# A minibinder on the strands and loops of DBL-1

An isoleucine on a β-strand of Caenorhabditis elegans DBL-1 offered a binder both a backbone edge for hydrogen bonding and a nonpolar side chain to cover. A 91-residue minibinder occupied this site, and its mutants were compared in turn with the best design so far, called the reference. All structures and binding changes described here were computational predictions, not experimental observations.

Target sequence: RKNRKKGRKHHNTEAESNLCRRTDFYVDFDDLNWQDWIMAPKGYDAYQCQGSCPNPMPAQLNATNHAIIQSLLHSLRPDEVPPPCCVPTETSPLSILYMDVDKVIVIREYADMRVESCGCR

Starting binder: GLEIRINLEKETLTISDGEGSVELPKSREELEEIVKEGVDIVESTPYSPDKEARERFLREVYRILIENHEEVKKQSEGMLRLLEELKKRFQ

Modelled complex:
Amino acid sequence: RKNRKKGRKHHNTEAESNLCRRTDFYVDFDDLNWQDWIMAPKGYDAYQCQGSCPNPMPAQLNATNHAIIQSLLHSLRPDEVPPPCCVPTETSPLSILYMDVDKVIVIREYADMRVESCGCR
Amino acid sequence: GLEIRINLEKETLTISDGEGSVELPKSREELEEIVKEGVDIVESTPYSPDKEARERFLREVYRILIENHEEVKKQSEGMLRLLEELKKRFQ
Repeated sequence: RKNRKKGRKHHNTEAESNLCRRTDFYVDFDDLNWQDWIMAPKGYDAYQCQGSCPNPMPAQLNATNHAIIQSLLHSLRPDEVPPPCCVPTETSPLSILYMDVDKVIVIREYADMRVESCGCR
Repeated sequence: GLEIRINLEKETLTISDGEGSVELPKSREELEEIVKEGVDIVESTPYSPDKEARERFLREVYRILIENHEEVKKQSEGMLRLLEELKKRFQ
């Protein structure tokens, strides 16, 4: 019979690709139906954070001491303690040009619009 | 946050942040130039490093505040402090 037990995937490649990291995320304001009031830009690179916060915690993941302890406890008691979360650790603003309800043109800087770095918290 | 408001009908330009604001009379032609520069700033780098776009925006704010220094001084201590900070930034 042709029924072979499927082997497990290579752990090293998936584990390395699943580490907490910044990934591409483009926001198109047309997808939000905001194009009627946003004059510029049409969209921007917002980025996002994806991946896991493993034990042992690699130094590049910029983890807090709290997250390191949480990661250790998760590895010991996975059903009781969740792993830390992969979240933005640095953000930056975006300037937007738009027209308000009074037809005034506004150029405004909005904080925390773009992810610059990710880490485990 | 820091914003520029452009009222073409009233022919005024307002710059404001959380600490103060200044309202400046400007001709329609001047306001249209500022809108054009603003669009260029926000569209010139569609995959942009946010830092470059922010630098250009701050330079535009600085230009407007320094060109109107006396009126800024009369209207807002907060905007005068912003002007002095931007002057140090762009030495």

The binder's first strand paired with the target, with backbone hydrogen bonds from its I4 to that isoleucine, I107, and from its I6 to target I105. Binder E3 and R5 formed salt bridges with target R108 and D100, respectively. The binder's first helix lay across target S95, L97 and the loop bearing A40 and P41, while F57 of its second helix rested against target I107.

## The paired strand and the first helix

The first mutant combined I4L, G38L and V39L. Binder I4 had held target I107 through its backbone, G38 had hardly reached target L97 and I107, and V39 had touched L97. The combination was predicted to be harmless but no better, and the reference stayed. Binder L4 and L38 both met target I107, and L38 and L39 met L97, so added nonpolar contact was apparently not enough here.

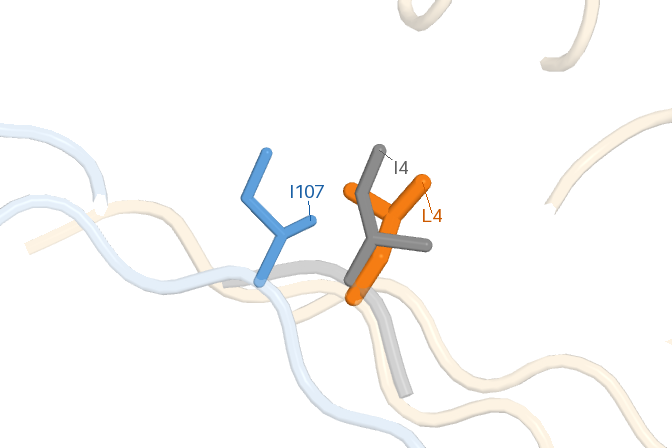
Binder I4L beside target I107, with the old side chain gray, the new one orange and the target blue. Each close-up shows one of several predicted models, with close polar atoms joined by dashes; only those that persist from model to model count as bonds in the text.

Next came V35I, V42Y and D50A. Binder V35 had leaned on target I105 and V42 on target A40, P41 and S95, while D50 had only grazed the surface. The computed effect was probably negative, and the mutant was set aside. Binder Y42 kept the valine's partners and hydrogen-bonded to the target S95 backbone, and A50 touched target R114, but binder E43 lost target A40. The ring may have been an awkward fit, although its effect was not isolated.

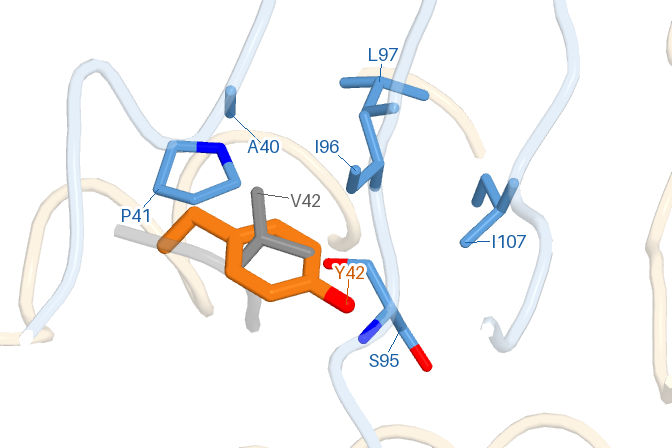
Binder V42Y among target A40, P41, S95 and L97.

Another mutant carried I4V, V42A and Y47D, altering the strand partner of target I107, the valine over target A40, P41 and S95, and a tyrosine that had skimmed target D45. Predicted binding was essentially unchanged, and none was kept. Binder A42 retained only target A40, but V4 gained side-chain contact with target I107, and binder E43 reached target P41 and K42. Gains may have offset losses.

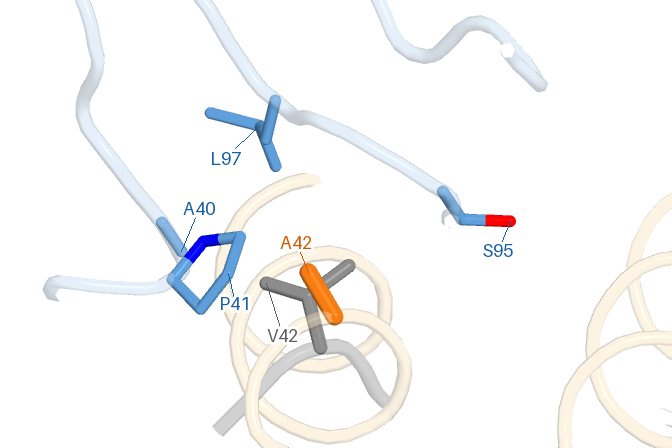
Binder V42A with target A40, P41, S95 and L97.

E3F, V39Y and D50R replaced the glutamate paired with target R108, the valine on target L97 and the aspartate loosely adjoining target R114. They were computed to be neutral together, leaving the reference in place. Binder F3 forfeited the salt bridge, while Y39 extended to target M39 and A40. Binder R50 paired with target E116 but sat near target R22 and R114, where repulsion may have cancelled the attraction.

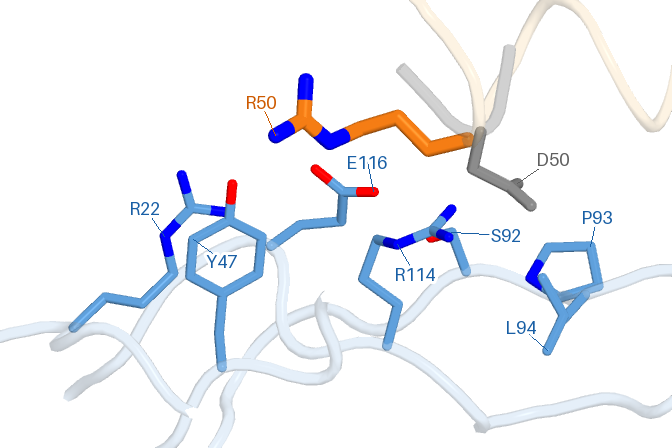
Binder D50R near target R22, R114 and E116.

I4L and G38L were then combined with V42Q. Binder I4 had paired with target I107, G38 had offered little contact, and V42 had covered target A40, P41 and S95. This mutant was predicted to boost binding slightly and became the reference. The leucines made the same contacts as in the first mutant, while binder Q42 lay against target A40, S95 and I107 and hydrogen-bonded to the S95 backbone. A slender side chain ending in an amide plausibly suited this partly polar patch, though no mutant tested V42Q alone.

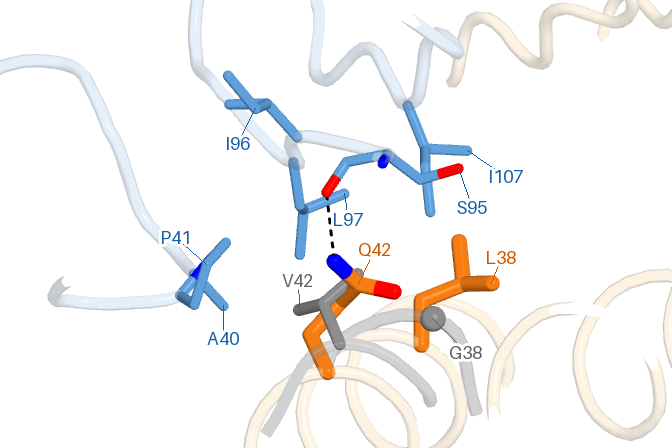
Binder V42Q and G38L facing target A40, S95, L97 and I107.

Q42F alone exchanged that glutamine, with its hydrogen bond to target S95, for an aromatic ring. The predicted effect was slightly negative, so glutamine remained. Binder F42 still touched target S95 and I107, but the hydrogen bond was gone and binder L38 lost target L97 and I107. Since the tyrosine mutant had probably suffered despite making such a bond, bulk may have mattered as well as polarity.

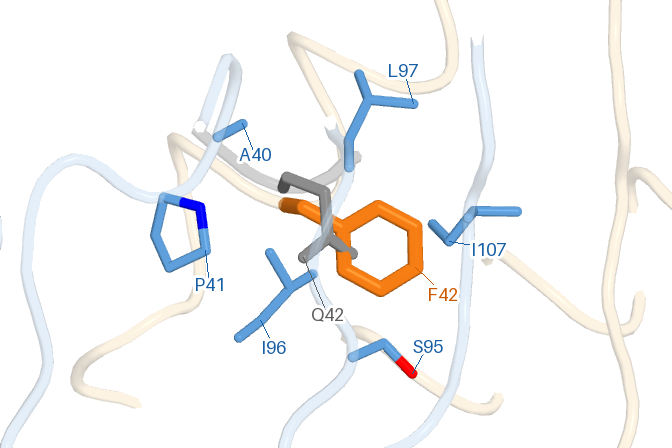
Binder Q42F with target A40, S95, L97 and I107.

## The loop after the first helix and the paired strand

S48W enlarged a binder loop serine that had scarcely contacted target R114. It was computed to be slightly unfavorable and was dropped. The tryptophan settled against target P41, L94 and S95, and binder P49 gained target Y44, L94 and R114. These added contacts did not explain the decline.

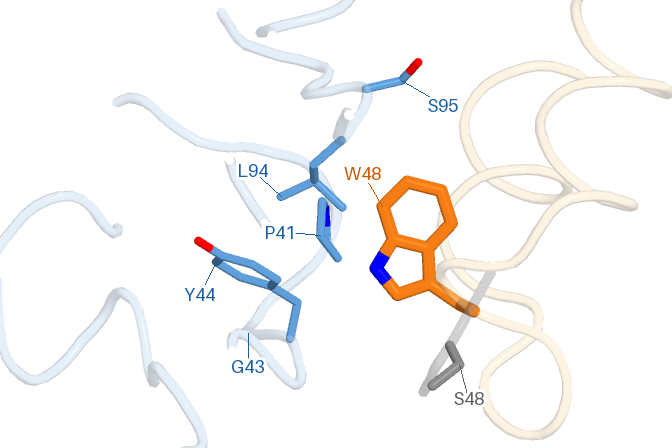
Binder S48W near target P41, Y44, L94 and S95, with the old binder overlaid on the new pose.

The following mutant joined N7Y, L38V and P49Y. Binder N7 had touched target V104, L38 had spanned target L97 and I107, and P49 had lacked a stable partner. The set was predicted to diminish binding and went no further. Binder Y49 engaged target D45, Y47, R114 and E116, but V38 and V39 no longer reached target L97, and Q42 lost its close fit against target S95 and I107. The new loop contacts may have come at the expense of the helix's seating.

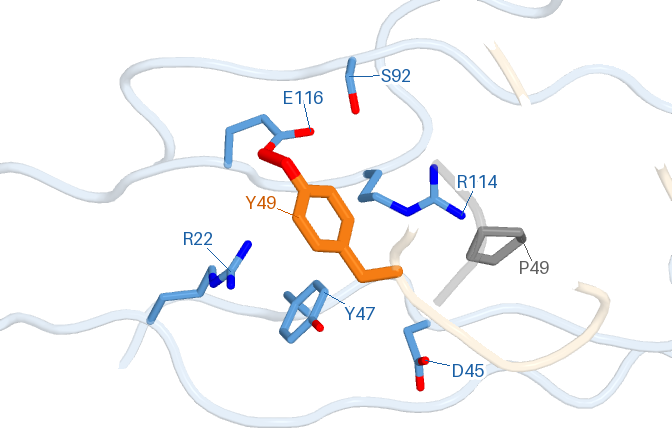
Binder P49Y near target D45, Y47, R114 and E116, with the old binder overlaid on the new pose.

R5L, I6L and F57V were tested together. Binder R5 had bridged to target D100 and lain along V104 and V106, I6 had paired with target I105, and F57 had touched target I107. The mutant was predicted to be harmful, and the reference stood. Binder L6 and V57 kept their partners, but L5 retained only target V104, and binder Q42 again loosened from target S95 and I107. The missing salt bridge was a likely contributor, inseparable here from the other changes.

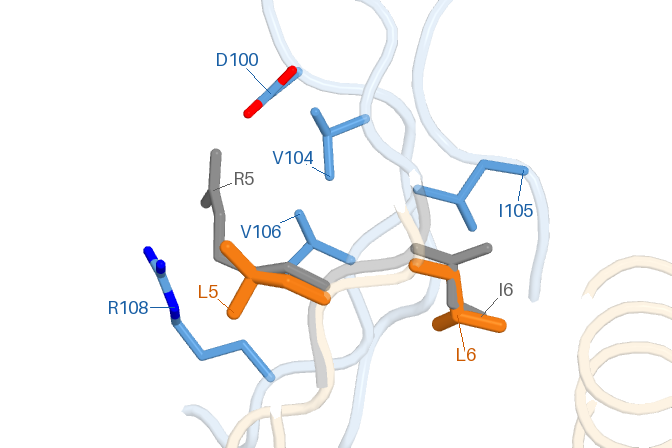
Binder R5L and I6L opposite target D100, V104, I105 and V106.

## The first helix and the target loop

V39L returned with P49G and L58E. Binder V39 had rested on target L97, whereas neither P49 nor L58 had made lasting target contact. Computed to be favorable, this mutant became the reference. Binder L39 now spanned target M39 and L97, while G49 and E58 stayed unengaged. The longer nonpolar reach may have helped, but V39L had also appeared in the neutral first mutant, so its surroundings or indirect effects of the other substitutions could have mattered.

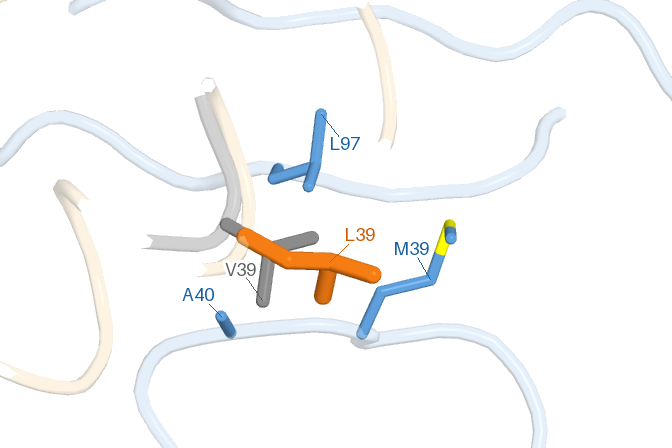
Binder V39L beside target M39, A40 and L97.

L4I, E19N and L39I changed the strand partner of target I107, a loop residue with no firm target contact, and the leucine on target M39 and L97. The predicted effect was negative, and none was adopted. Binder I39 touched target A40 in place of M39, and binder E3 lost its salt bridge to target R108. Isoleucine branches nearer the backbone than leucine and may have fitted this helix position less well.

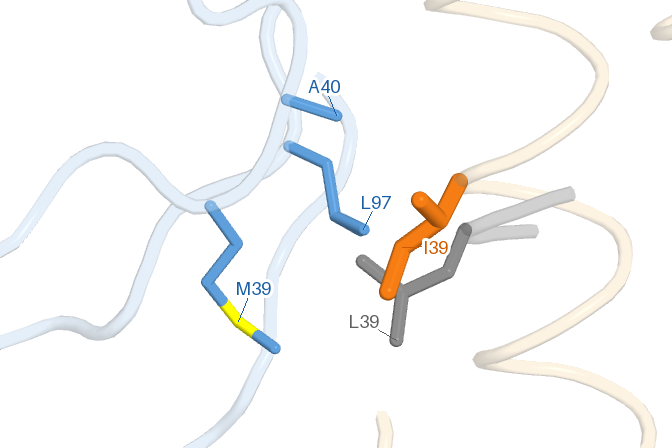
Binder L39I beside target M39, A40 and L97.

## The binder's amino-terminal segment

L4I was also tried with E43N and E85D. Binder L4 had hydrogen-bonded to target I107, E43 had brushed target M39, A40 and K42, and E85 had lacked a steady partner. Predicted binding hardly moved, and the reference was retained. Binder I4 kept the backbone bond and touched the target I107 side chain, while N43 stayed peripheral. This suggested that L4I was not the main cause of the preceding decline.

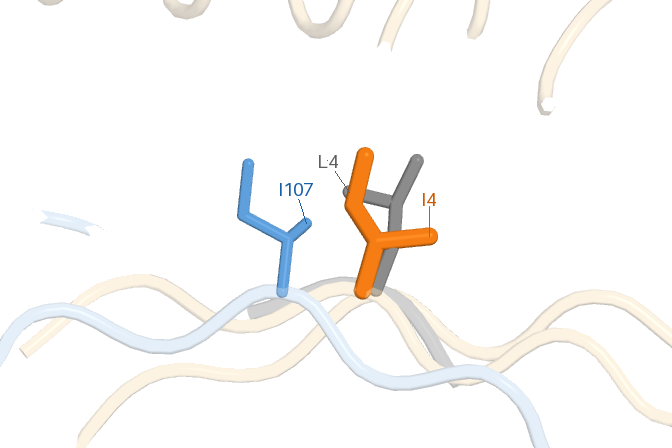
Binder L4I next to target I107.

L2I alone replaced a leucine that had made only glancing contact with target I107. It was predicted to be slightly helpful and was carried into the reference. The isoleucine's contact was just as faint, leaving the gain unexplained.

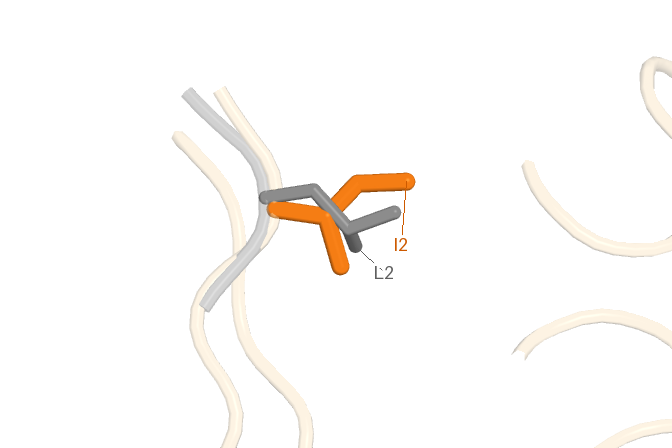
Binder L2I, with no target residue near enough to be drawn.

L4Y substituted tyrosine for the leucine that had met both the backbone and the side chain of target I107. The change was computed to be neutral, and leucine stayed. Tyrosine preserved both interactions, although binder E3 lay less closely against target R108. The position seemed tolerant, perhaps because its hydrogen bond came from the backbone.

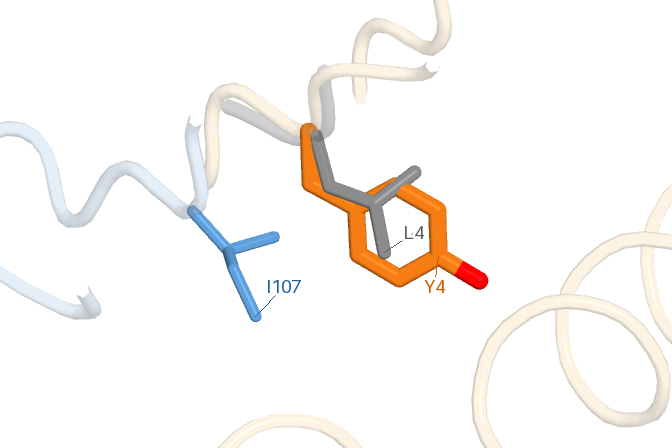
Binder L4Y next to target I107.

## The interface as a whole

The best design was the reference established by L2I, which also carried I4L, G38L, V39L, V42Q, P49G and L58E. Its predicted binding was far better than that of the starting binder, and its interface was modelled with confidence.

Final binder: GIELRINLEKETLTISDGEGSVELPKSREELEEIVKELLDIQESTPYSGDKEARERFEREVYRILIENHEEVKKQSEGMLRLLEELKKRFQ

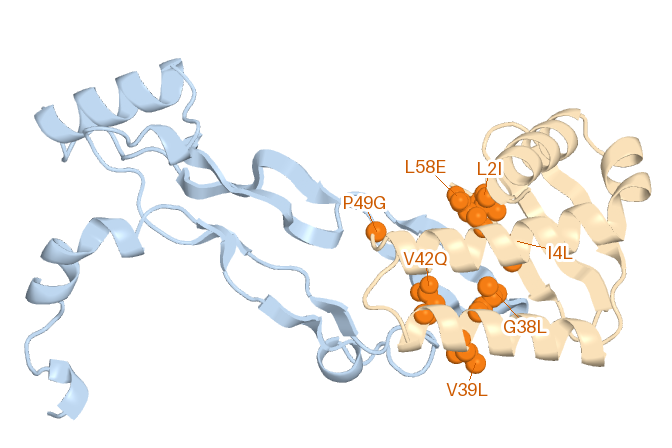
The final complex, with the target pale blue, the binder pale orange and side chains that differ from the start as orange spheres.

The predictions favored a binder strand paired with target I107 and I105 through positions 4 and 6, with several hydrophobic side chains tolerated at 4. Alongside these, binder E3 and R5 supplied charges complementary to target R108 and D100. On the helices, the favored arrangement placed V35 on target I105, F57 on target I107, leucines at 38 and 39 over target M39, L97 and I107, and a flexible glutamine at 42 within hydrogen-bonding reach of the target S95 backbone. The predictions leaned against aromatic rings at binder positions 42 and 48, and against combinations that removed R5, put β-branched residues in place of the leucines at 38 or 39, or gained loop contacts while loosening the helix.